User: What chemical problem does this site on the DUF86 domain-containing protein from Methanomicrobiales pose for an antibody Fv?

Target: MKRDSVFIEHILHEIGYIEEKCQQKTLDDLYSDVDLQHIVSRALEIIGEASRNVSMAIKDRYPDIPWKEMIGVRDRIIHSYFSINWVIVWDIVTNELFTLKNQLEDVLSEIEE

Starting Fv: VH: QVQLVQSGAEVKKPGASVKVSCKASGYNISKRTLNWMRQAPGQGLEWMGWIKLRYGRTTYADKFQGRVTFTLDTSISTAYMELSRLRSDDTAVYYCARDAPGTEDLDYWGQGTLVTVSS VL: DVVMTQSPLSLPVTLGQPASISCRSSQSLPGPLVKERFHWYLQKPGQSPQLLIYLVSNRYSGVPDRFSGSGSGTDFTLKISRVEAEDVGVYYCMQVRQRLPTFGQGTKLEIK

Co-folded model of the target and the binder:
């Protein structure tokens, strides 16, 4: 529980970092800015690793959170053998991270004393 | 025995503000997201926004951005929704509702507060 | 915003007969990570809405098994196998996946 909240806080931190770096940006900005590409890709990978470390007890208690999908986020953004699908990345950044943030904040509030 | 109890009906003039309260009992108000909805007479439900009470973070539907403010007084387990620059089409029953973690379904609702805006 | 469109808007039903309510979203609700977060509510006459079905198909506590939900993508259905008098009211669908929650416009179920 306490160890799980640390990993959930790491996920939330990385979501916030992506939101900050992508604020007022467009998909074209993502295509043209290699540094932004690296920031977003690395932050998503950290989210995946932190999600892997959340206990099965928490994952079983909140099965509606997409733990498996977050753990496998690399596989979900790869379009072909070697390339990242930046359209999928941008969909995650702009449409899904906000929702995941809300879900995880609710979990964190419930499991912390 | 989770319960959300809202303040009583109000009558307002166009241009005024209204502040509706929502008092929680049977759970810690800071541990769940509180949502606000409204329902104009004879109309459907409309989501207005939510407040993440642990973090004090608010999100408003675009339609209400700039006119609505959600606040919390944890010492009395009470949330507030304030809507400013009222128009006649803001006449509605206003609801608070708690959501469930993860799924964000609205499991407990307040009884509703009728706000009438008339010239 | 994701628009949720219900049909029919008015549903007169004979007691004991089945009823079916459709809800369609303007965009597919599942994404690369986040799944369908789609719920049904019932507002009985003179009452606040109450949760009926959460996550497409799960009955909330105390909801009779004559209620069932199904669907995926853009198309969702609520079914009542045998309508009873206490089922009268307005049924709302709701999505919570895309940025901000939105409701369908409601389906008024009445006994004819």
């Amino acid at each position: 529980m306490k160890r799980d909240s640390v990993f959930i806080e790491h996920i939330l931190h990385e979501i916030g970092y992506i939101e900050e770096k992508c604020q007022q940006k467009t998909l074209d900005d993502l295509y043209s800015d290699v540094d932004l590409q690296h920031i977003v890709s690395r932050a998503l990978e950290i989210i995946g690793e932190a999600s892997r470390n959340v206990s099965m007890a928490i994952k079983d208690r909140y099965p509606d959170i997409p733990w498996k999908e977050m753990i496998g986020v690399r596989d979900r953004i790869i379009h072909s053998y070697f390339s990242i699908n930046w359209v999928i990345v941008w969909d995650i950044v702009t449409n899904e991270l906000f929702t995941l943030k809300n879900q995880l904040e609710d979990v964190l509030s419930e499991i912390e004393e | 025995q989770v319960q959300l109890v809202q303040s009583g009906a109000e009558v307002k003039k166009p241009g005024a503000s209204v502040k509706v309260s929502c008092k929680a009992s049977g759970y810690n108000i800071s541990k769940r997201t509180l949502n606000w909805m409204r329902q104009a007479p004879g109309q459907g439900l409309e989501w207005m926004g939510w407040i993440k009470l642990r973090y004090g973070r608010t999100t408003y539907a675009d339609k209400f951005q700039g006119r609505v403010t959600f606040t919390l007084d944890t010492s009395i387990s009470t949330a507030y929704m304030e809507l400013s620059r009222l128009r006649s089409d803001d006449t509605a029953v206003y609801y608070c509702a708690r959501d469930a973690p993860g799924t964000e379904d609205l499991d407990y609702w307040g009884q509703g507060t009728l706000v009438t805006v008339s010239s | 915003d994701v628009v949720m469109t219900q049909s029919p808007l008015s549903l007169p039903v004979t007691l004991g007969q089945p009823a079916s309510i459709s809800c369609r979203s303007s965009q597919s609700l599942p994404g690369p990570l986040v799944k369908e977060r789609f719920h049904w509510y019932l507002q009985k006459p003179g009452q606040s809405p109450q949760l009926l079905i959460y996550l497409v198909s799960n009955r909330y506590s105390g909801v009779p098994d004559r209620f069932s939900g199904s669907g995926s993508g853009t198309d969702f259905t609520l079914k009542i196998s045998r309508v009873e008098a206490e089922d009268v009211g307005v049924y709302y669908c709701m999505q919570v996946r895309q940025r901000l929650p939105t409701f369908g416009q409601g389906t008024k179920l009445e006994i004819k």

Expert: The site is largely helical and acidic, with hydrophobic side chains among the carboxylates. A binder has to cover it while compensating charged groups for the water they lose. All structures and outcomes here are computed, not measured.

Numbering is sequential along each chain. Binder residues are marked HC (heavy chain) or LC (light chain), and unmarked residues are the target's. Each design is made from, and compared with, the best so far, called the parent.

User: HC R57 pairs with E105 and hydrogen-bonds to N102 near K101, HC A100 grazes D106, and LC P32 rests on I88, D91 and I92. Do HC R57E, HC A100I and LC P32D improve recognition?

Expert: No, predicted recognition worsens greatly, and no reliable pose emerges. The acidic surface probably repels the two added carboxylates.

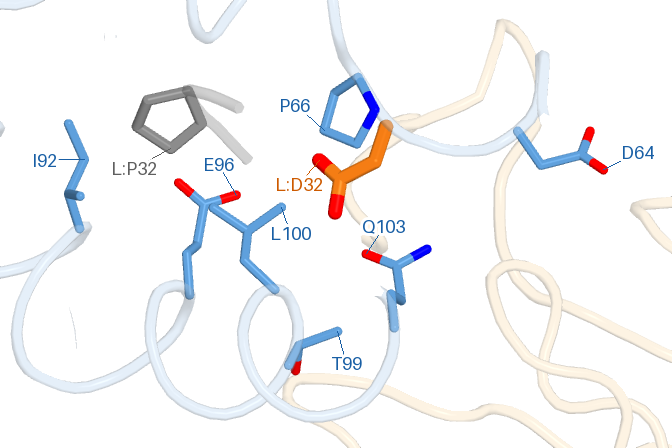
LC P32D is overlaid on the parent's pose near I92 and E96, with the old side chain gray, the new orange and target residues blue. These views use one predicted model apiece and draw its polar contacts as dashes; the description keeps to bonds found in a majority of the models.

User: HC T33 hydrogen-bonds to D106, and LC G31 brushes E96. Do HC T33I and LC G31F hurt binding?

Expert: Yes, they hurt predicted binding badly, leaving the pose uncertain. Losing the hydroxyl or crowding the glycine's loop could be responsible.

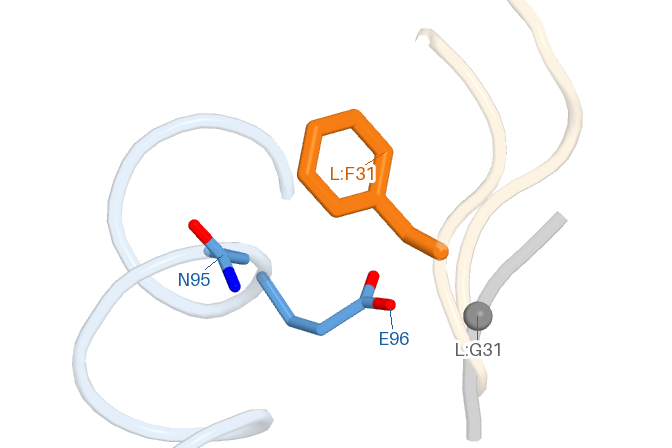
LC G31F is shown with N95 and E96.

User: LC V34 contacts E96 and L100, LC L55 meets D64, and LC R99 skims F98 and T99. Is binding worse or better with LC V34K, LC L55K and LC R99Y?

Expert: Far worse, by prediction. No dependable pose explains why, but adding lysines is apparently not enough, even against an acidic site.

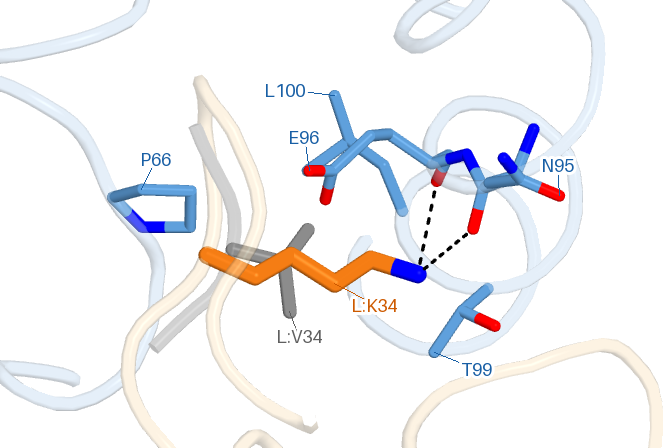
LC V34K is shown with P66, E96 and L100.

User: HC W50 lies against F98 and N102, while LC G31 and LC R99 make only glancing contact. State how HC W50Q, LC G31H and LC R99T alter the interaction.

Expert: The modelled interaction is greatly diminished. The Fv cannot be placed confidently, though removing the aromatic cover of F98 is a plausible cost.

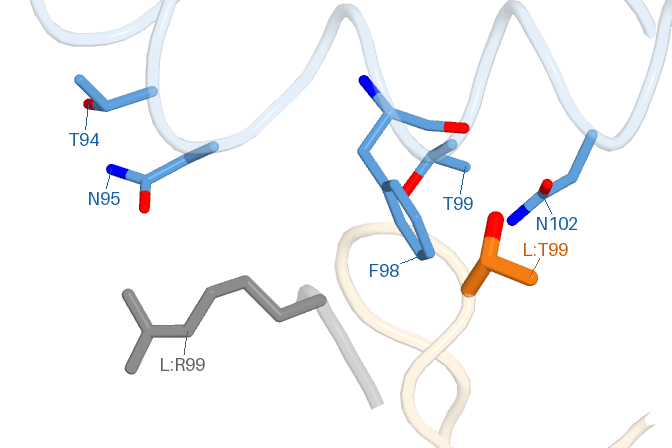
LC R99T is overlaid on the parent's pose near F98 and T99.

User: HC S30 grazes S109, the HC G102 backbone hydrogen-bonds to Q103, and LC R97 engages E96 and T99. Do HC S30K, HC G102L and LC R97P strengthen or weaken the complex?

Expert: They are predicted to weaken it severely, with the geometry unresolved. Proline gives up the salt bridge to E96 and may distort the backbone that bonds to T99.

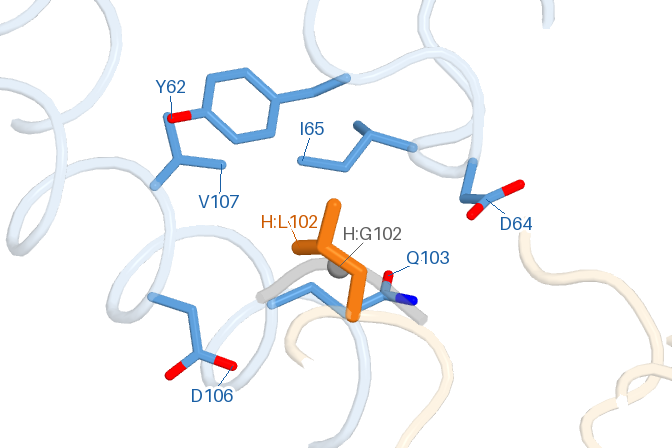
HC G102L is shown with D64, I65 and Q103.

User: HC K52 bonds to N102 and D106, HC R57 to N102 and E105, and HC G102 to Q103. Do HC K52T, HC R57K and HC G102L improve complementarity?

Expert: No, computed binding worsens sharply, without a trustworthy pose. Threonine cannot keep the salt bridge to D106, which may contribute.

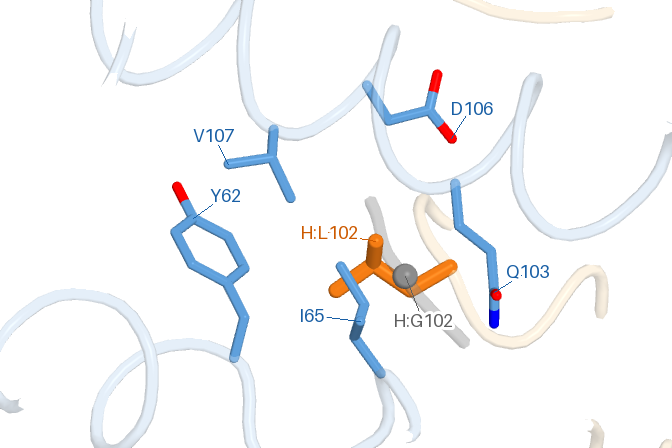
HC G102L is shown with Y62, D106 and V107.

User: HC R57 holds N102 and E105, whereas LC R99 hardly reaches F98 and T99. Do HC R57G and LC R99N confer improved recognition?

Expert: No, predicted recognition worsens. LC N99 meets F98 and hydrogen-bonds to N102, and HC K52 picks up E105, but HC G57 makes no stable contact and LC R97 loses its bond to T99. The losses seem to outweigh the gains.

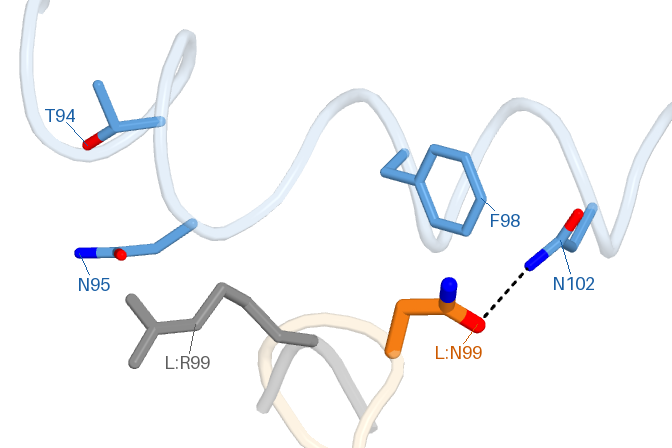
LC R99N is shown with F98 and N102.

User: HC P101 sits against D106 and E110, and HC E104 lies near the like-charged D106. Do HC P101V and HC E104Q hurt binding?

Expert: No, they help predicted binding, and this design becomes the parent. HC V101 packs against Y62, D106 and V107, and HC Q104 against Q103. Added hydrophobic contact and relief of repulsion are both plausible, but their shares cannot be separated.

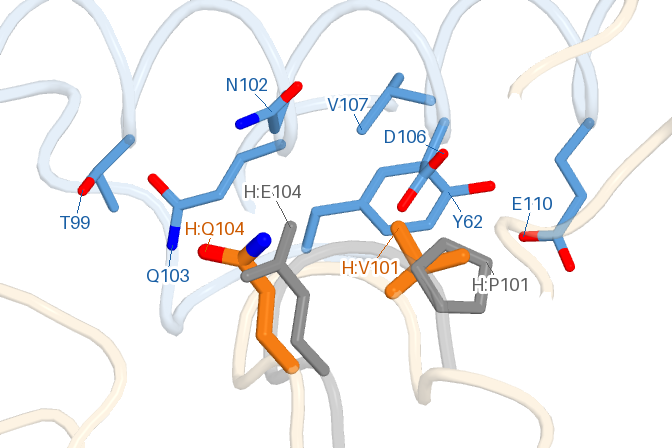
HC P101V and HC E104Q are shown with Y62, Q103, D106 and V107.

User: HC R57 contacts K101, N102 and E105, HC G102 bonds to Q103, and LC L55 touches D64. Is binding worse or better with HC R57W, HC G102H and LC L55F?

Expert: Much worse, in the model. HC H102 and LC F55 both touch D64, but HC W57 only skims K101 and E105. Losing the arginine's polar bonds probably matters, as may a lost salt bridge between HC R32 and E110.

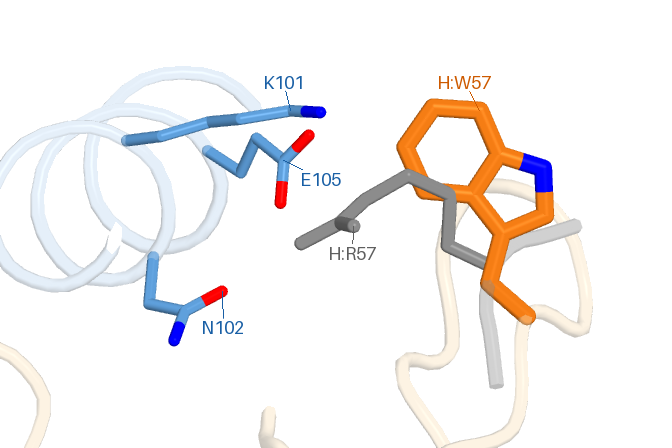
HC R57W is shown with K101, N102 and E105.

User: HC K52 pairs with D106 and touches N102 and E105, HC G102 bonds to Q103, and LC L33 lies among E69, I92, E96 and L100. State how HC K52R, HC G102V and LC L33I alter the interaction.

Expert: The predicted interaction is enhanced, making this the new parent. HC R52 bridges both E105 and D106, HC V102 adds packing against D64, I65 and Q103 plus a backbone bond to D106, and LC I33 also reaches P66 and V73. Together these apparently outweigh lost contacts at HC K31 and HC R32.

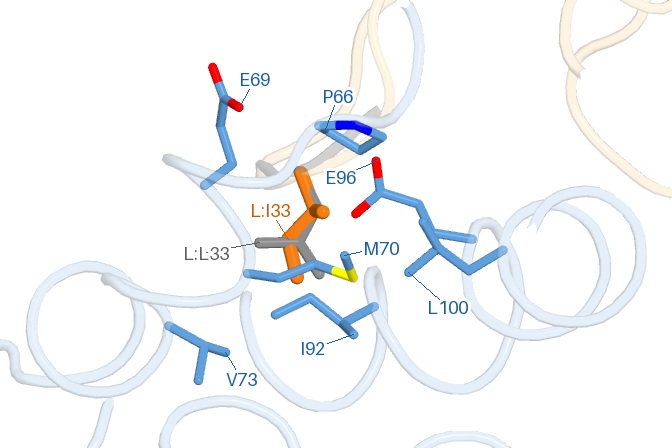
LC L33I is shown with P66, V73, I92 and L100.

User: HC Y55 leans on E105, and LC R97 now pairs with D91 while contacting N95 and T99. Do HC Y55F and LC R97L strengthen or weaken the complex?

Expert: They weaken the modelled complex greatly. HC F55 still meets E105, but LC L97 keeps only the backbone bond to T99. The missing salt bridge is a likely cost, though the tyrosine hydroxyl may matter too.

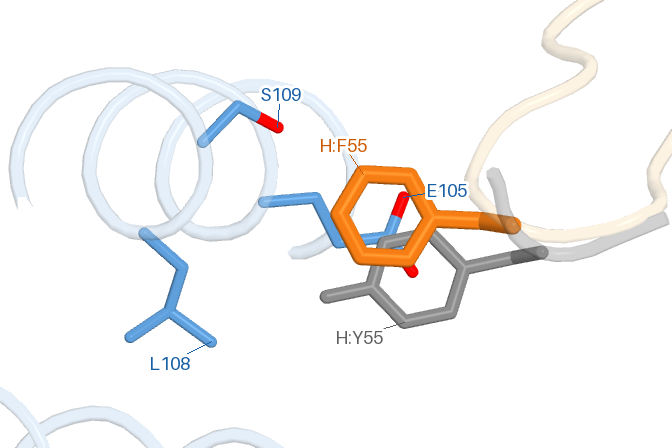
HC Y55F is shown with E105, L108 and S109.

User: LC V34 rests on E96 and L100, and LC Q98 hydrogen-bonds to N95. Do LC V34R and LC Q98T improve complementarity?

Expert: No, expected binding falls steeply. LC R34 gains a salt bridge to E96, but LC T98 nearly loses N95, and LC I33 leaves V73 and L100. The new charge pair seemingly cannot repay the disturbed packing.

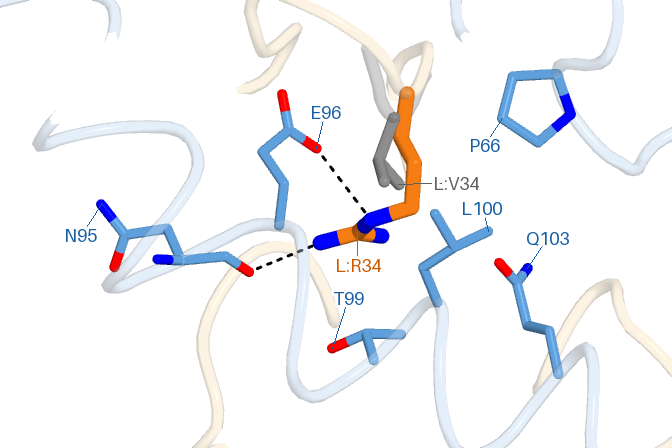
LC V34R is shown with N95, E96 and L100.

User: HC Y55 touches E105, HC T103 touches D64, and LC G31 brushes E96. Do HC Y55A, HC T103V and LC G31A improve recognition?

Expert: No, computed recognition is far poorer, and the new contacts are uncertain. Removing the ring or restricting the glycine's loop might be to blame.

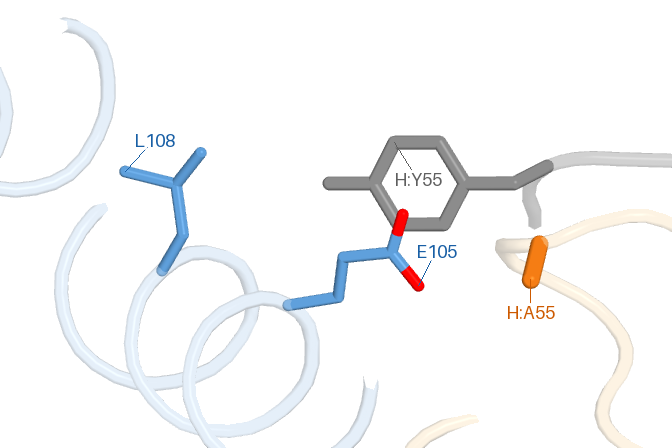
HC Y55A is shown with E105 and L108.

User: LC P32 contacts R76, I88, D91 and I92, LC R97 pairs with D91, and LC Q98 bonds to N95. Do LC P32V, LC R97L and LC Q98F hurt binding?

Expert: Yes, they hurt predicted binding. LC V32 retains I88 and I92 and gains a backbone bond to E96, and LC F98 lies against N95. The D91 salt bridge and N95 hydrogen bond disappear, suggesting that this patch prefers polar partners.

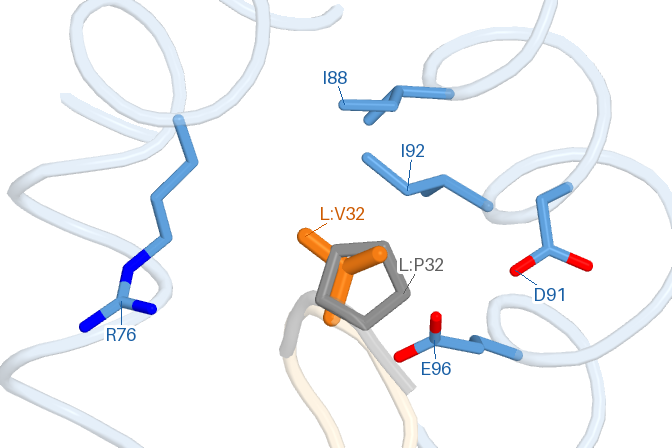
LC P32V is shown with R76, I88 and I92.

User: HC R52 bridges E105 and D106, and LC P32 covers I88, D91 and I92. Is binding worse or better with HC R52Y and LC P32W?

Expert: Far worse, as modelled, with no credible pose. Tyrosine lacks the charge for those bridges, and tryptophan may be too bulky.

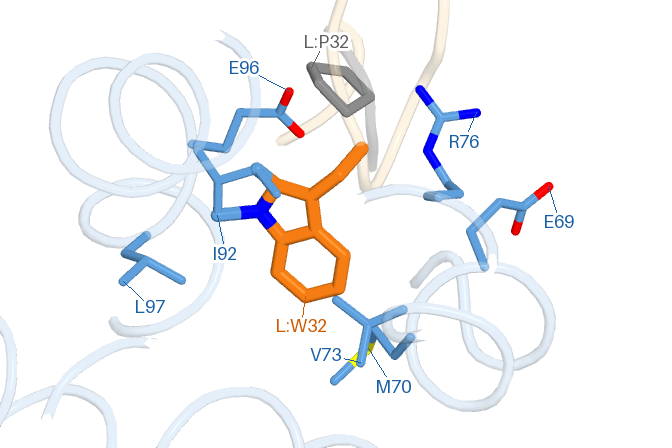
LC P32W is shown with V73, R76 and I92.

User: LC G31 grazes E96, and LC I33 nestles among P66, E69, V73, I92, E96 and L100. State how LC G31A and LC I33H alter the interaction.

Expert: The predicted interaction is greatly diminished, and the placement is unreliable. Histidine may suit this partly hydrophobic patch poorly, but LC G31A, never tested alone, could also contribute.

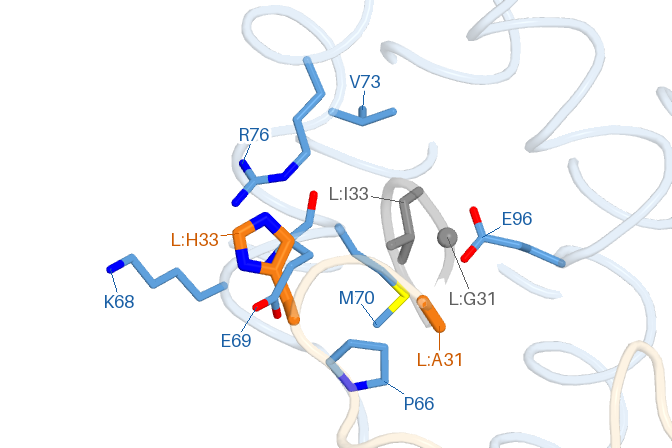
LC I33H and LC G31A are overlaid on the parent's pose near P66, V73 and E96.

User: Which design is best overall?

Expert: The one carrying HC K52R, HC P101V, HC G102V, HC E104Q and LC L33I. It is predicted to bind far better than the start, with moderate confidence in its interface.

Final Fv: VH: QVQLVQSGAEVKKPGASVKVSCKASGYNISKRTLNWMRQAPGQGLEWMGWIRLRYGRTTYADKFQGRVTFTLDTSISTAYMELSRLRSDDTAVYYCARDAVVTQDLDYWGQGTLVTVSS VL: DVVMTQSPLSLPVTLGQPASISCRSSQSLPGPIVKERFHWYLQKPGQSPQLLIYLVSNRYSGVPDRFSGSGSGTDFTLKISRVEAEDVGVYYCMQVRQRLPTFGQGTKLEIK

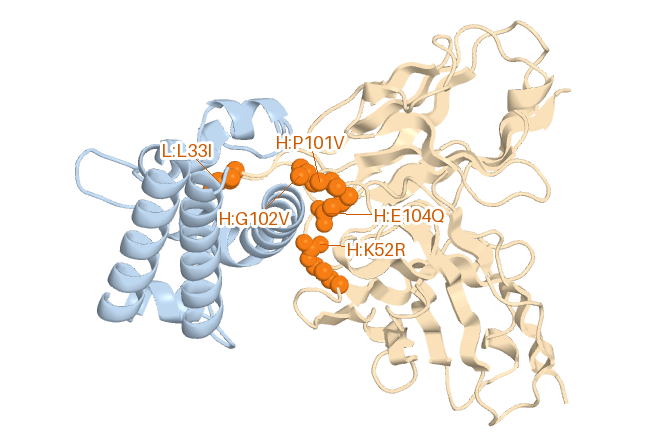
The final complex shows the target in pale blue, the binder in pale orange and the changed side chains as orange spheres.

User: What does this target want from a binder?

Expert: The predictions favor well-placed positive charges: HC R52 at E105 and D106, HC R57 at E105, HC R54 at E112, and LC R97 at D91. They favor compact nonpolar side chains at HC V101, HC V102, LC P32, LC I33 and LC V34, aromatic rings at HC W50 and HC Y55, and neutral amides at HC Q104 and LC Q98.

They disfavor adding carboxylates, removing established salt bridges, and putting bulky or charged groups at the compact positions. Because every design combines changes, these preferences for individual positions remain inferences.